The target is a four-helix bundle protein from a Candidatus Woesearchaeota archaeon, and the sequence here may be one domain of it.

Target sequence: MAQNYKQLRIWKRSFELALKVYKITAKFPKSEKYNLTAQIRRAATSISTNIAEGASRHTARDFIRFLHQSYGSLKEAENLLLLSKELKYLLVKDFQPLQKEIDEIARMIYRFIERIKG

Starting 63-residue minibinder: SPVAALVKSQFRRVSGGSVNRKQRRLFERLEPADDDDAVDVVLEYLEENGFFLFFDDDDDDDE

Modelled complex:
Amino acid sequence: MAQNYKQLRIWKRSFELALKVYKITAKFPKSEKYNLTAQIRRAATSISTNIAEGASRHTARDFIRFLHQSYGSLKEAENLLLLSKELKYLLVKDFQPLQKEIDEIARMIYRFIERIKG
Amino acid sequence: SPVAALVKSQFRRVSGGSVNRKQRRLFERLEPADDDDAVDVVLEYLEENGFFLFFDDDDDDDE
């Protein structure tokens, strides 16, 4: 119930990432609309969704489980973005900032999980 | 638009179901925007407002 400024910060960064993913994937080929584009967008939005869902839970155990799910979604999005770069749908100059942000969010989630564990 | 729907859903989830004054003003800006413009509007608002999106009484001070 009570919100923590740190969980809001991780949520905000994750949601900003998802918005950037929507913008970048809008330029992907139409043939990918229901395939790669949809998969990346689903993974990216799941990052912030899981943080928000976990934050609404009443136990640290439940919150940690959702944070692990968020971390998994973050890695899925990274792998699919890397694939998009290899397929030349995404330029290296556009991929590198996304990868850097993903790494930062991953470290924030990891540190938060460790803090909750005590 | 799909982006506007996403934004509304996410903010409601973080805020526990309620919409504060800053969120309502943001949603109003999103209604006429297409998805590309909506992304830019939300990114700009998050950069400018940070935590203020969740605390109504601060939006009149500096930003």

The site is helical. Target Tyr5, Leu8, Trp11, Phe15, Leu19 and Tyr22 form a hydrophobic strip flanked by charged side chains, with Thr45, Ser48, Thr49, Ala52 and Glu53 on a neighbouring helix. The binder meets it with helix 1, helix 3 and the following loop. All structures and binding outcomes here are computed predictions, not measurements.

Substitutions are in the binder, and each variant is compared with the parent sequence, the best design so far.

## Variant 1

If p.Ser15Leu and p.Val39Ala are applied, predicted binding goes down. Binder Ser15 has no steady contact, whereas Val39, on helix 3, rests against target Leu19 and Lys23. Alanine may leave that patch underfilled, but no reliable pose emerges to check. The parent stays.

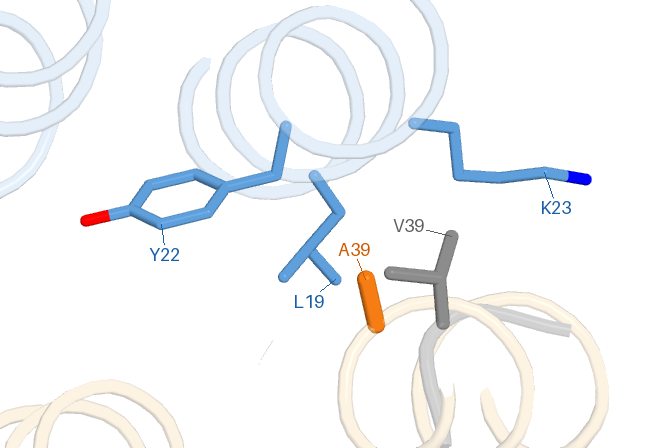
Close-up of p.Val39Ala with target Leu19, Tyr22 and Lys23, showing the old side chain in gray, the new in orange and target residues in blue. The close-ups each come from a single predicted structure, whose polar contacts are dashed; a bond that most other predictions lack is treated as absent in the text.

## Variant 2

Think of p.Arg13Leu with p.Leu43Asn as a predicted downgrade to binding. Binder Arg13 lies over target Thr49 and Ala52 and pairs with Glu53, while Leu43 covers target Glu16 and Leu19. Losing the charge or the hydrophobic cover could explain the uncertain docking. Neither substitution is kept.

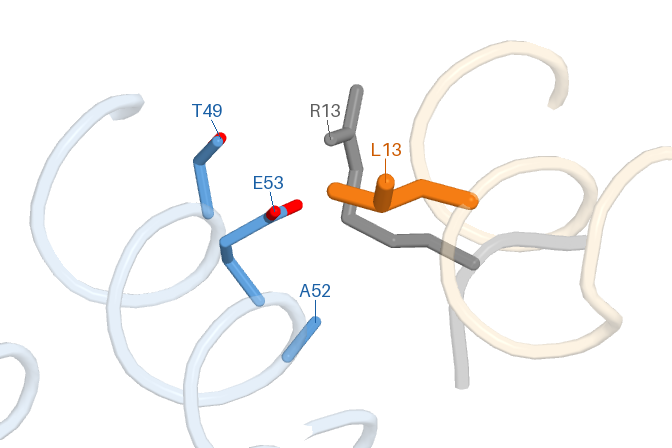
p.Arg13Leu beside target Thr49, Ala52 and Glu53.

## Variant 3

Within the binder, p.Pro2Glu and p.Phe55Leu greatly increase predicted affinity. Pro2, at the start of helix 1, has no steady contact, but Glu2 hydrogen-bonds to target Tyr22 and packs against it. In the loop, Leu55 gives up the phenylalanine's contact with target Tyr5, and binder Phe11 loses touch with target Phe15. The new hydrogen bond is a plausible contributor, though untested alone. This becomes the parent sequence.

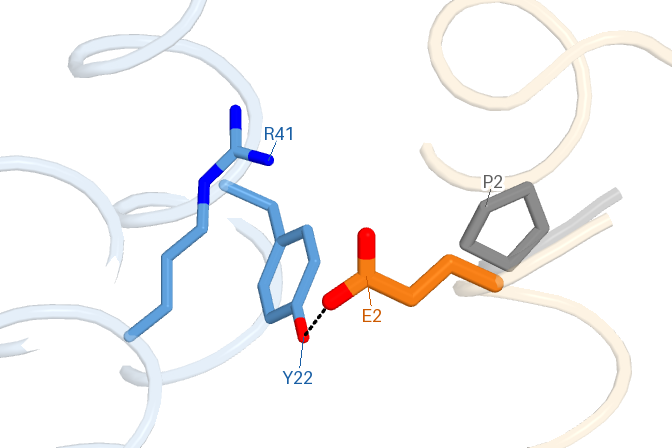
p.Pro2Glu with target Tyr22 and Arg41.

## Variant 4

The variant carrying p.Leu43Gln and p.Leu46His is predicted to bind far less strongly than the parent. These helix 3 leucines together cover target Phe15, Glu16 and Leu19. Polar replacements probably suit that largely greasy surface poorly, and no dependable pose is found. Both leucines stay.

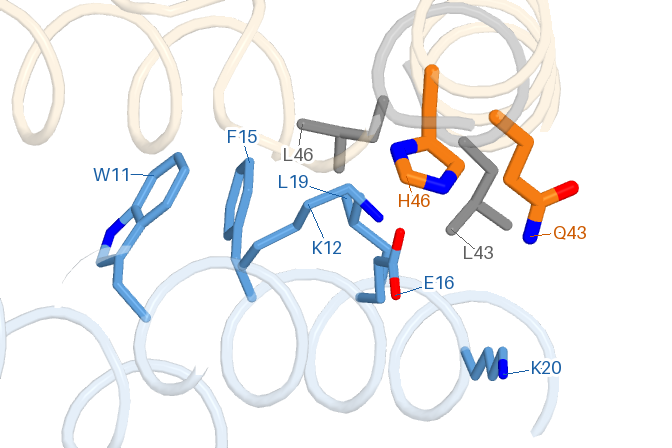
p.Leu46His and p.Leu43Gln, laid onto the parent's pose, with target Trp11, Lys12, Phe15, Glu16, Leu19 and Lys20.

## Variant 5

With p.Phe11Val and p.Leu46Trp, predicted binding is sharply diminished. Binder Phe11 leans on target Trp11, and Leu46 on Phe15 and Glu16. Both replacements are hydrophobic, but one shrinks and the other grows, so the uncertain placement may reflect poor shape matching. The parent stands.

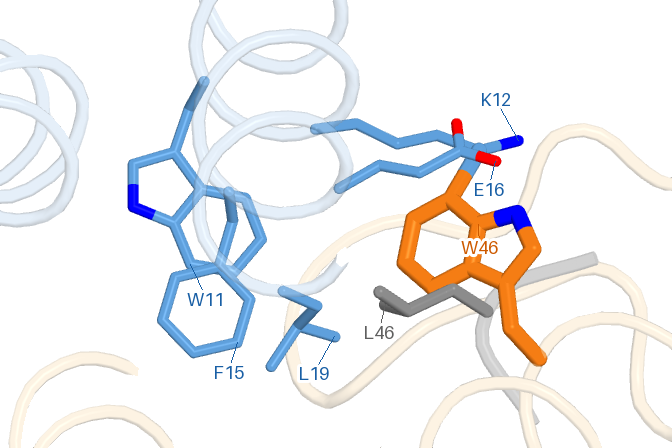
p.Leu46Trp among target Trp11, Lys12, Phe15, Glu16 and Leu19.

## Variant 6

If p.Gln10His and p.Leu46Met are introduced, expected binding falls steeply. Binder Gln10, on helix 1, hydrogen-bonds to target Trp11, Ser48 and Thr49 while lying against Phe15. A rigid imidazole may not reproduce the amide's geometry, although methionine could also disturb the packing at 46. The complex is unresolved and the pair is dropped.

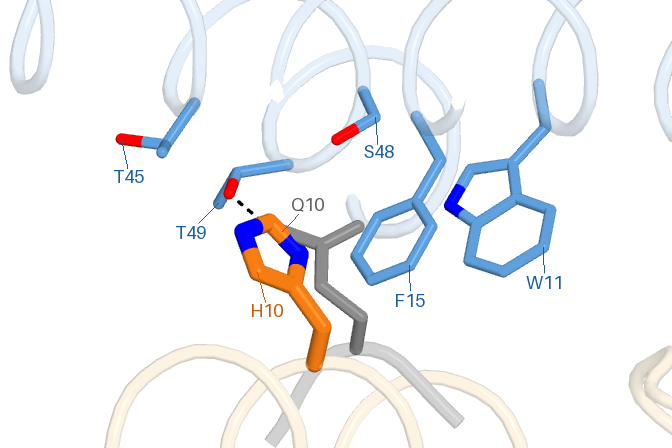
p.Gln10His with target Trp11, Phe15, Thr45, Ser48 and Thr49.

## Variant 7

Think of p.Glu2Ser with p.Gln10Thr as a large downgrade in modelled binding. Both side chains stay polar but shorten, perhaps leaving target Tyr22 beyond the reach of position 2, and Trp11, Ser48 and Thr49 beyond that of position 10. No clear binding mode remains, and the parent is retained.

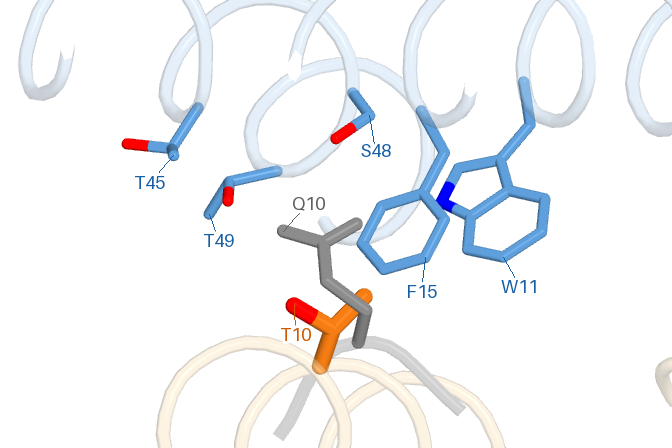
p.Gln10Thr facing target Trp11, Phe15, Thr45, Ser48 and Thr49.

## Variant 8

Within helix 3, p.Val39Leu and p.Asp40Glu strongly decrease predicted affinity. Binder Val39 touches target Leu19 and Lys23, and Asp40 forms a salt bridge with that lysine. Each substitution keeps the chemistry and adds a carbon, so the loss of a trustworthy pose suggests tight spacing. Neither goes forward.

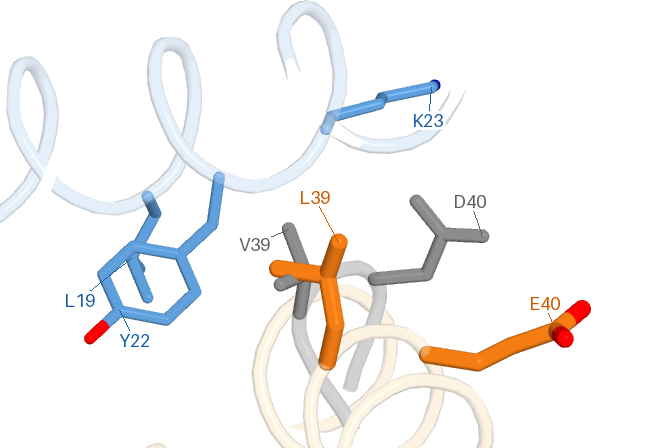
p.Val39Leu and p.Asp40Glu near target Leu19, Tyr22 and Lys23.

## Variant 9

The p.Val7Leu and p.Gly50Ala variant is expected to bind much more weakly than the parent. Binder Val7 sits against target Phe15, while loop residue Gly50 only grazes target Lys12. Leucine may crowd the ring, or alanine may restrict a turn that needs glycine. Without a credible pose we cannot tell, and the parent stays.

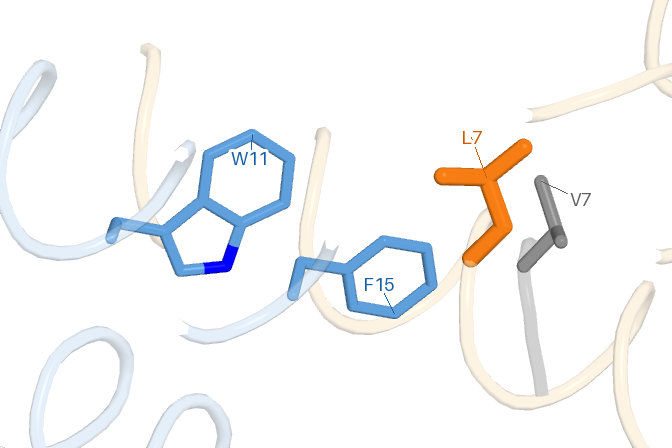
p.Val7Leu next to target Trp11 and Phe15.

## Variant 10

With p.Glu2Lys and p.Arg13Gly, modelled binding is greatly diminished and docking becomes uncertain. Lysine reverses the charge beside target Tyr22. Glycine removes the side chain that spans target Thr49, Ala52 and Glu53, salt bridge included, and may also loosen helix 1. Both are discarded.

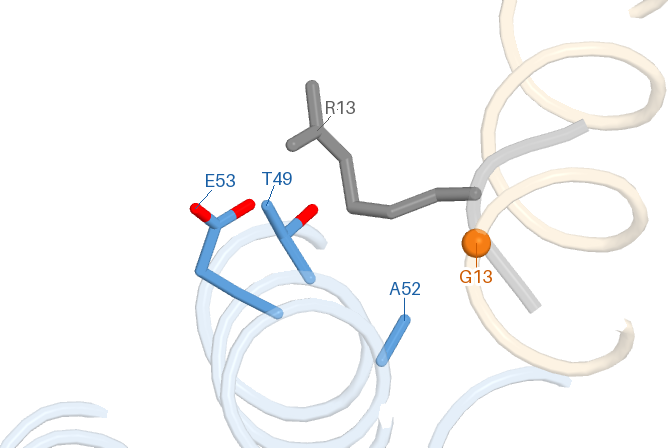
p.Arg13Gly opposite target Thr49, Ala52 and Glu53.

## Variant 11

If p.Val39Asn and p.Phe51Gln are applied, predicted binding drops a long way. In the parent, Val39 contacts target Leu19 and Lys23, and loop residue Phe51 lies along target Arg9. Trading both for amides removes nonpolar surface, which may be why no settled pose appears. The parent is unchanged.

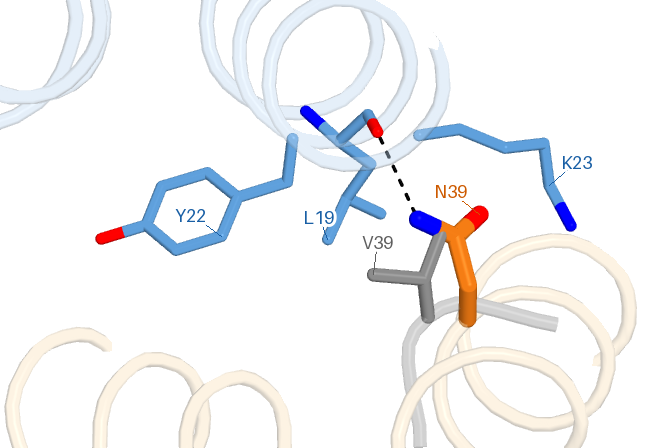
p.Val39Asn with target Leu19, Tyr22 and Lys23.

## Variant 12

Think of p.Asp40Ala with p.Phe51His as a downgrade to computed binding. His51 exchanges the contact with target Arg9 for packing and a hydrogen bond with Tyr5. Ala40, however, cannot pair with target Lys23, and binder Val39 also loses that lysine. The new bond apparently fails to offset these losses, so neither substitution is adopted.

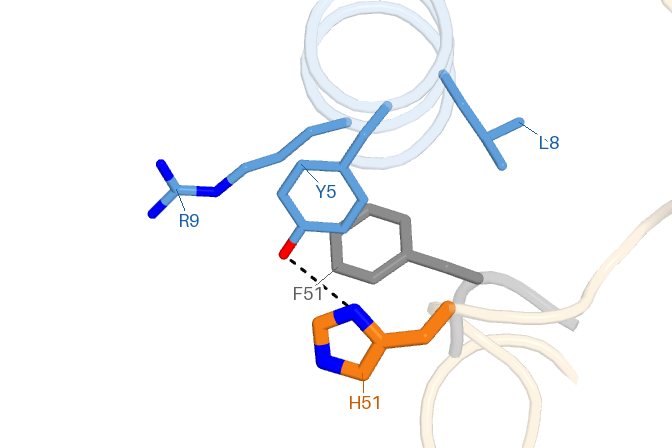
p.Phe51His with target Tyr5, Leu8 and Arg9.

## Variant 13

Within the binder, p.Leu6Phe and p.Leu46Phe greatly lower predicted affinity. Leu6, on helix 1, nestles among target Phe15, Tyr22 and Thr45, and Leu46 also meets Phe15. Rigid rings may not fit where the leucines do, though there is no firm pose to inspect. The parent holds.

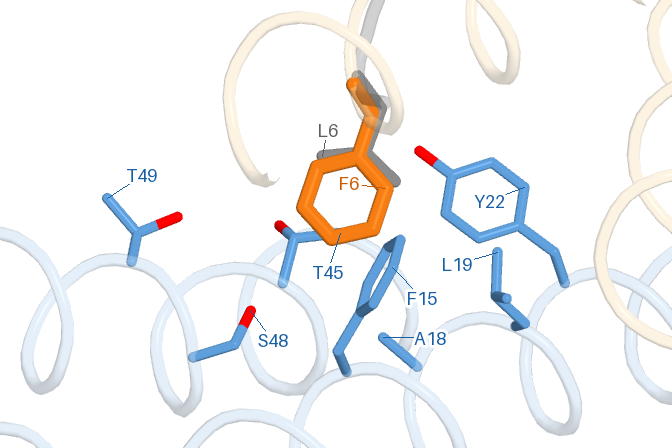
p.Leu6Phe among target Phe15, Ala18, Leu19, Tyr22, Thr45, Ser48 and Thr49.

## Variant 14

The variant with p.Asp40Tyr and p.Leu43Ile is modelled as binding far less strongly than the parent. Tyrosine removes the charge that pairs with target Lys23, and isoleucine moves the branch point of the side chain covering Glu16 and Leu19. Either could account for the ill-defined complex, and both are left behind.

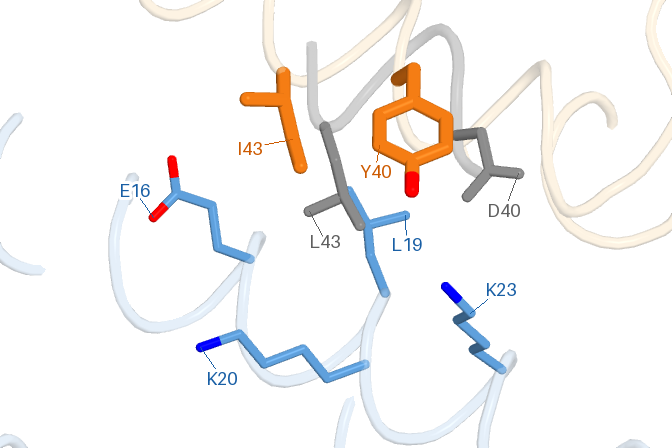
p.Leu43Ile and p.Asp40Tyr with target Glu16, Leu19, Lys20 and Lys23.

## Variant 15

With p.Val14Ile and p.Phe52Asp, predicted binding is enhanced. Val14, on helix 1, touches only target Trp11, whereas Ile14 also reaches Leu8 and Ala52. Binder position 52, in the loop, has no steady contact either way. Elsewhere, binder Gln10 gains a hydrogen bond to the backbone of target Thr45, and binder Phe11 and Val42 pick up target Phe15. Fuller hydrophobic packing is a likely explanation, though the aspartate may help indirectly. Both enter the parent sequence.

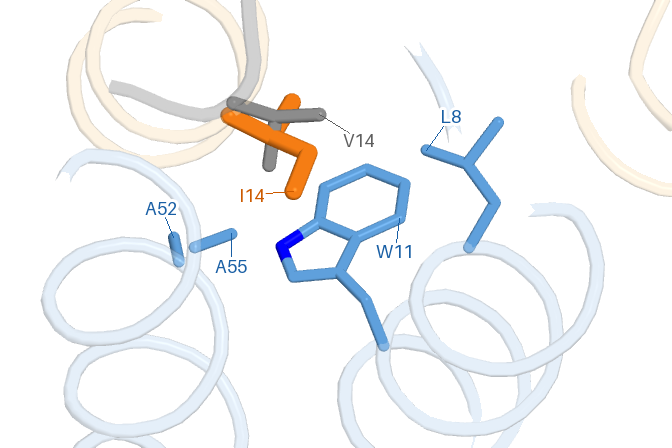
p.Val14Ile with target Leu8, Trp11, Ala52 and Ala55.

## Variant 16

If p.Asp36Glu and p.Leu46Arg are introduced, expected binding goes down sharply. In this parent, binder Asp36 forms a salt bridge with target Lys23, and glutamate lengthens that arm. Arg46 might seem suited to target Glu16, but it replaces a leucine that also fits against Phe15, probably a poor trade. No convincing pose results, and the parent stays.

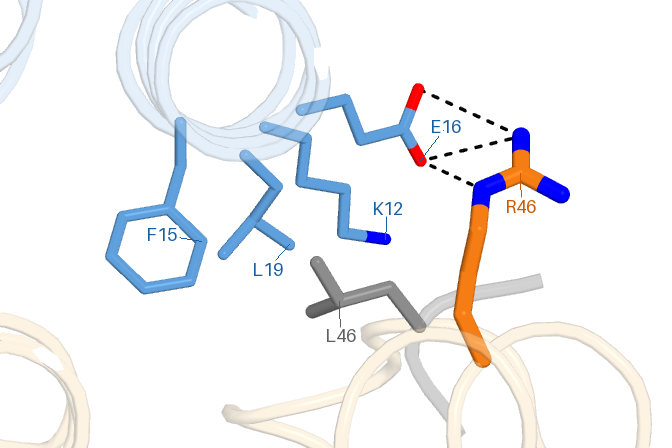
p.Leu46Arg with target Lys12, Phe15, Glu16 and Leu19.

## Variant 17

Think of p.Phe51Val with p.Asp56Ser as a predicted upgrade to binding. Binder Phe51 by now contacts target Tyr5, Leu8, Arg9 and Lys12, and valine keeps all but Arg9. Position 56 has no steady contact before or after. Binder Leu55 gains target Leu8 and Arg13 gains Ala52, while Val42 loses Phe15. The loop may settle better around a smaller hydrophobe, but the contacts give no clear cause. Both substitutions are carried forward.

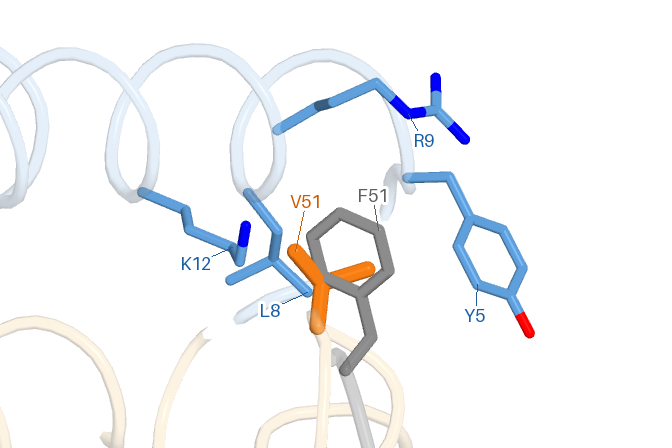
p.Phe51Val with target Tyr5, Leu8, Arg9 and Lys12.

## Variant 18

Within helix 3, p.Leu43Lys and p.Leu46Ala markedly decrease computed affinity. Lysine could in principle pair with target Glu16, but the two substitutions strip away leucine packing over Leu19 and Phe15. That probably explains why the binder can no longer be placed reliably. The parent is kept.

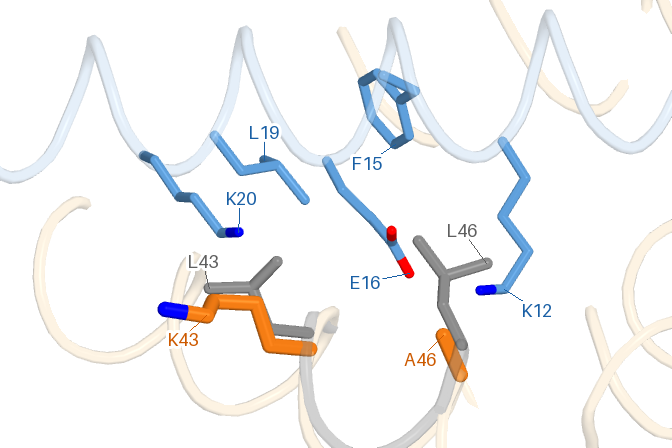
p.Leu43Lys and p.Leu46Ala, laid onto the parent's pose, with target Lys12, Phe15, Glu16, Leu19 and Lys20.

## Variant 19

The p.Val7Met and p.Gly16Asp variant is predicted to bind far less strongly than the parent. Met7 still touches target Phe15, and loop position 16 has no steady contact in either form. Binder Gln10 gains packing against target Trp11, but Phe11 loses target Phe15 and Asp36 loses its salt bridge to Lys23. These shifts hardly explain so large a drop. Neither substitution is retained.

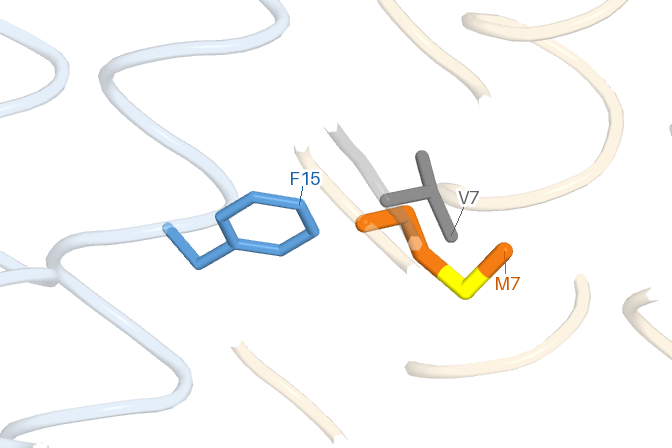
p.Val7Met beside target Phe15.

## What the target wants

The best design is variant 17, carrying p.Pro2Glu, p.Val14Ile, p.Phe51Val, p.Phe52Asp, p.Phe55Leu and p.Asp56Ser. Its interface is modelled with confidence, and it is predicted to bind far better than the starting design.

Final sequence: SEVAALVKSQFRRISGGSVNRKQRRLFERLEPADDDDAVDVVLEYLEENGVDLFLSDDDDDDE

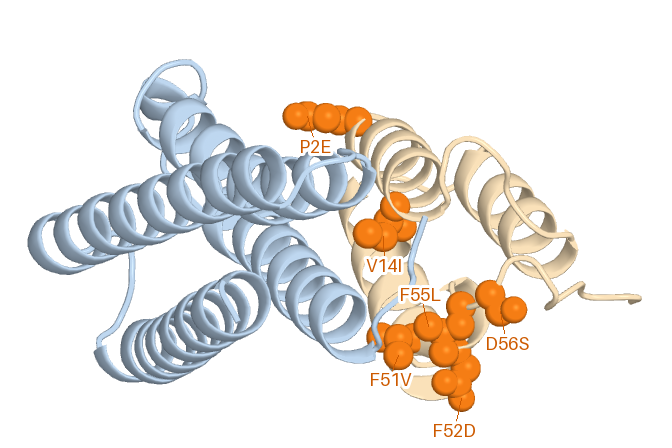
The final complex, with the target in pale blue, the binder in pale orange and side chains that differ from the start as orange spheres.

Every variant changes two residues, so individual preferences are inferences. The predictions favor closely fitted hydrophobes along the target's strip. From helix 1, Val3, Leu6, Val7, Phe11 and Ile14 cover it between target Tyr22 and Leu8. From helix 3, Val39, Val42 and Leu43 meet target Leu19, and Leu46 meets Phe15. In the loop, Val51, Phe54 and Leu55 gather around target Leu8.

They also favor polar side chains of the right reach: binder Glu2 for target Tyr22, Gln10 for Trp11, Ser48 and Thr49, Arg13 for Glu53, and Asp36 and Asp40 for Lys23.

They disfavor losing those polar partners, enlarging Leu6 or Val7, and replacing Val39, Leu43 or Leu46, where every variant tried is predicted to bind worse, even with chemically similar side chains.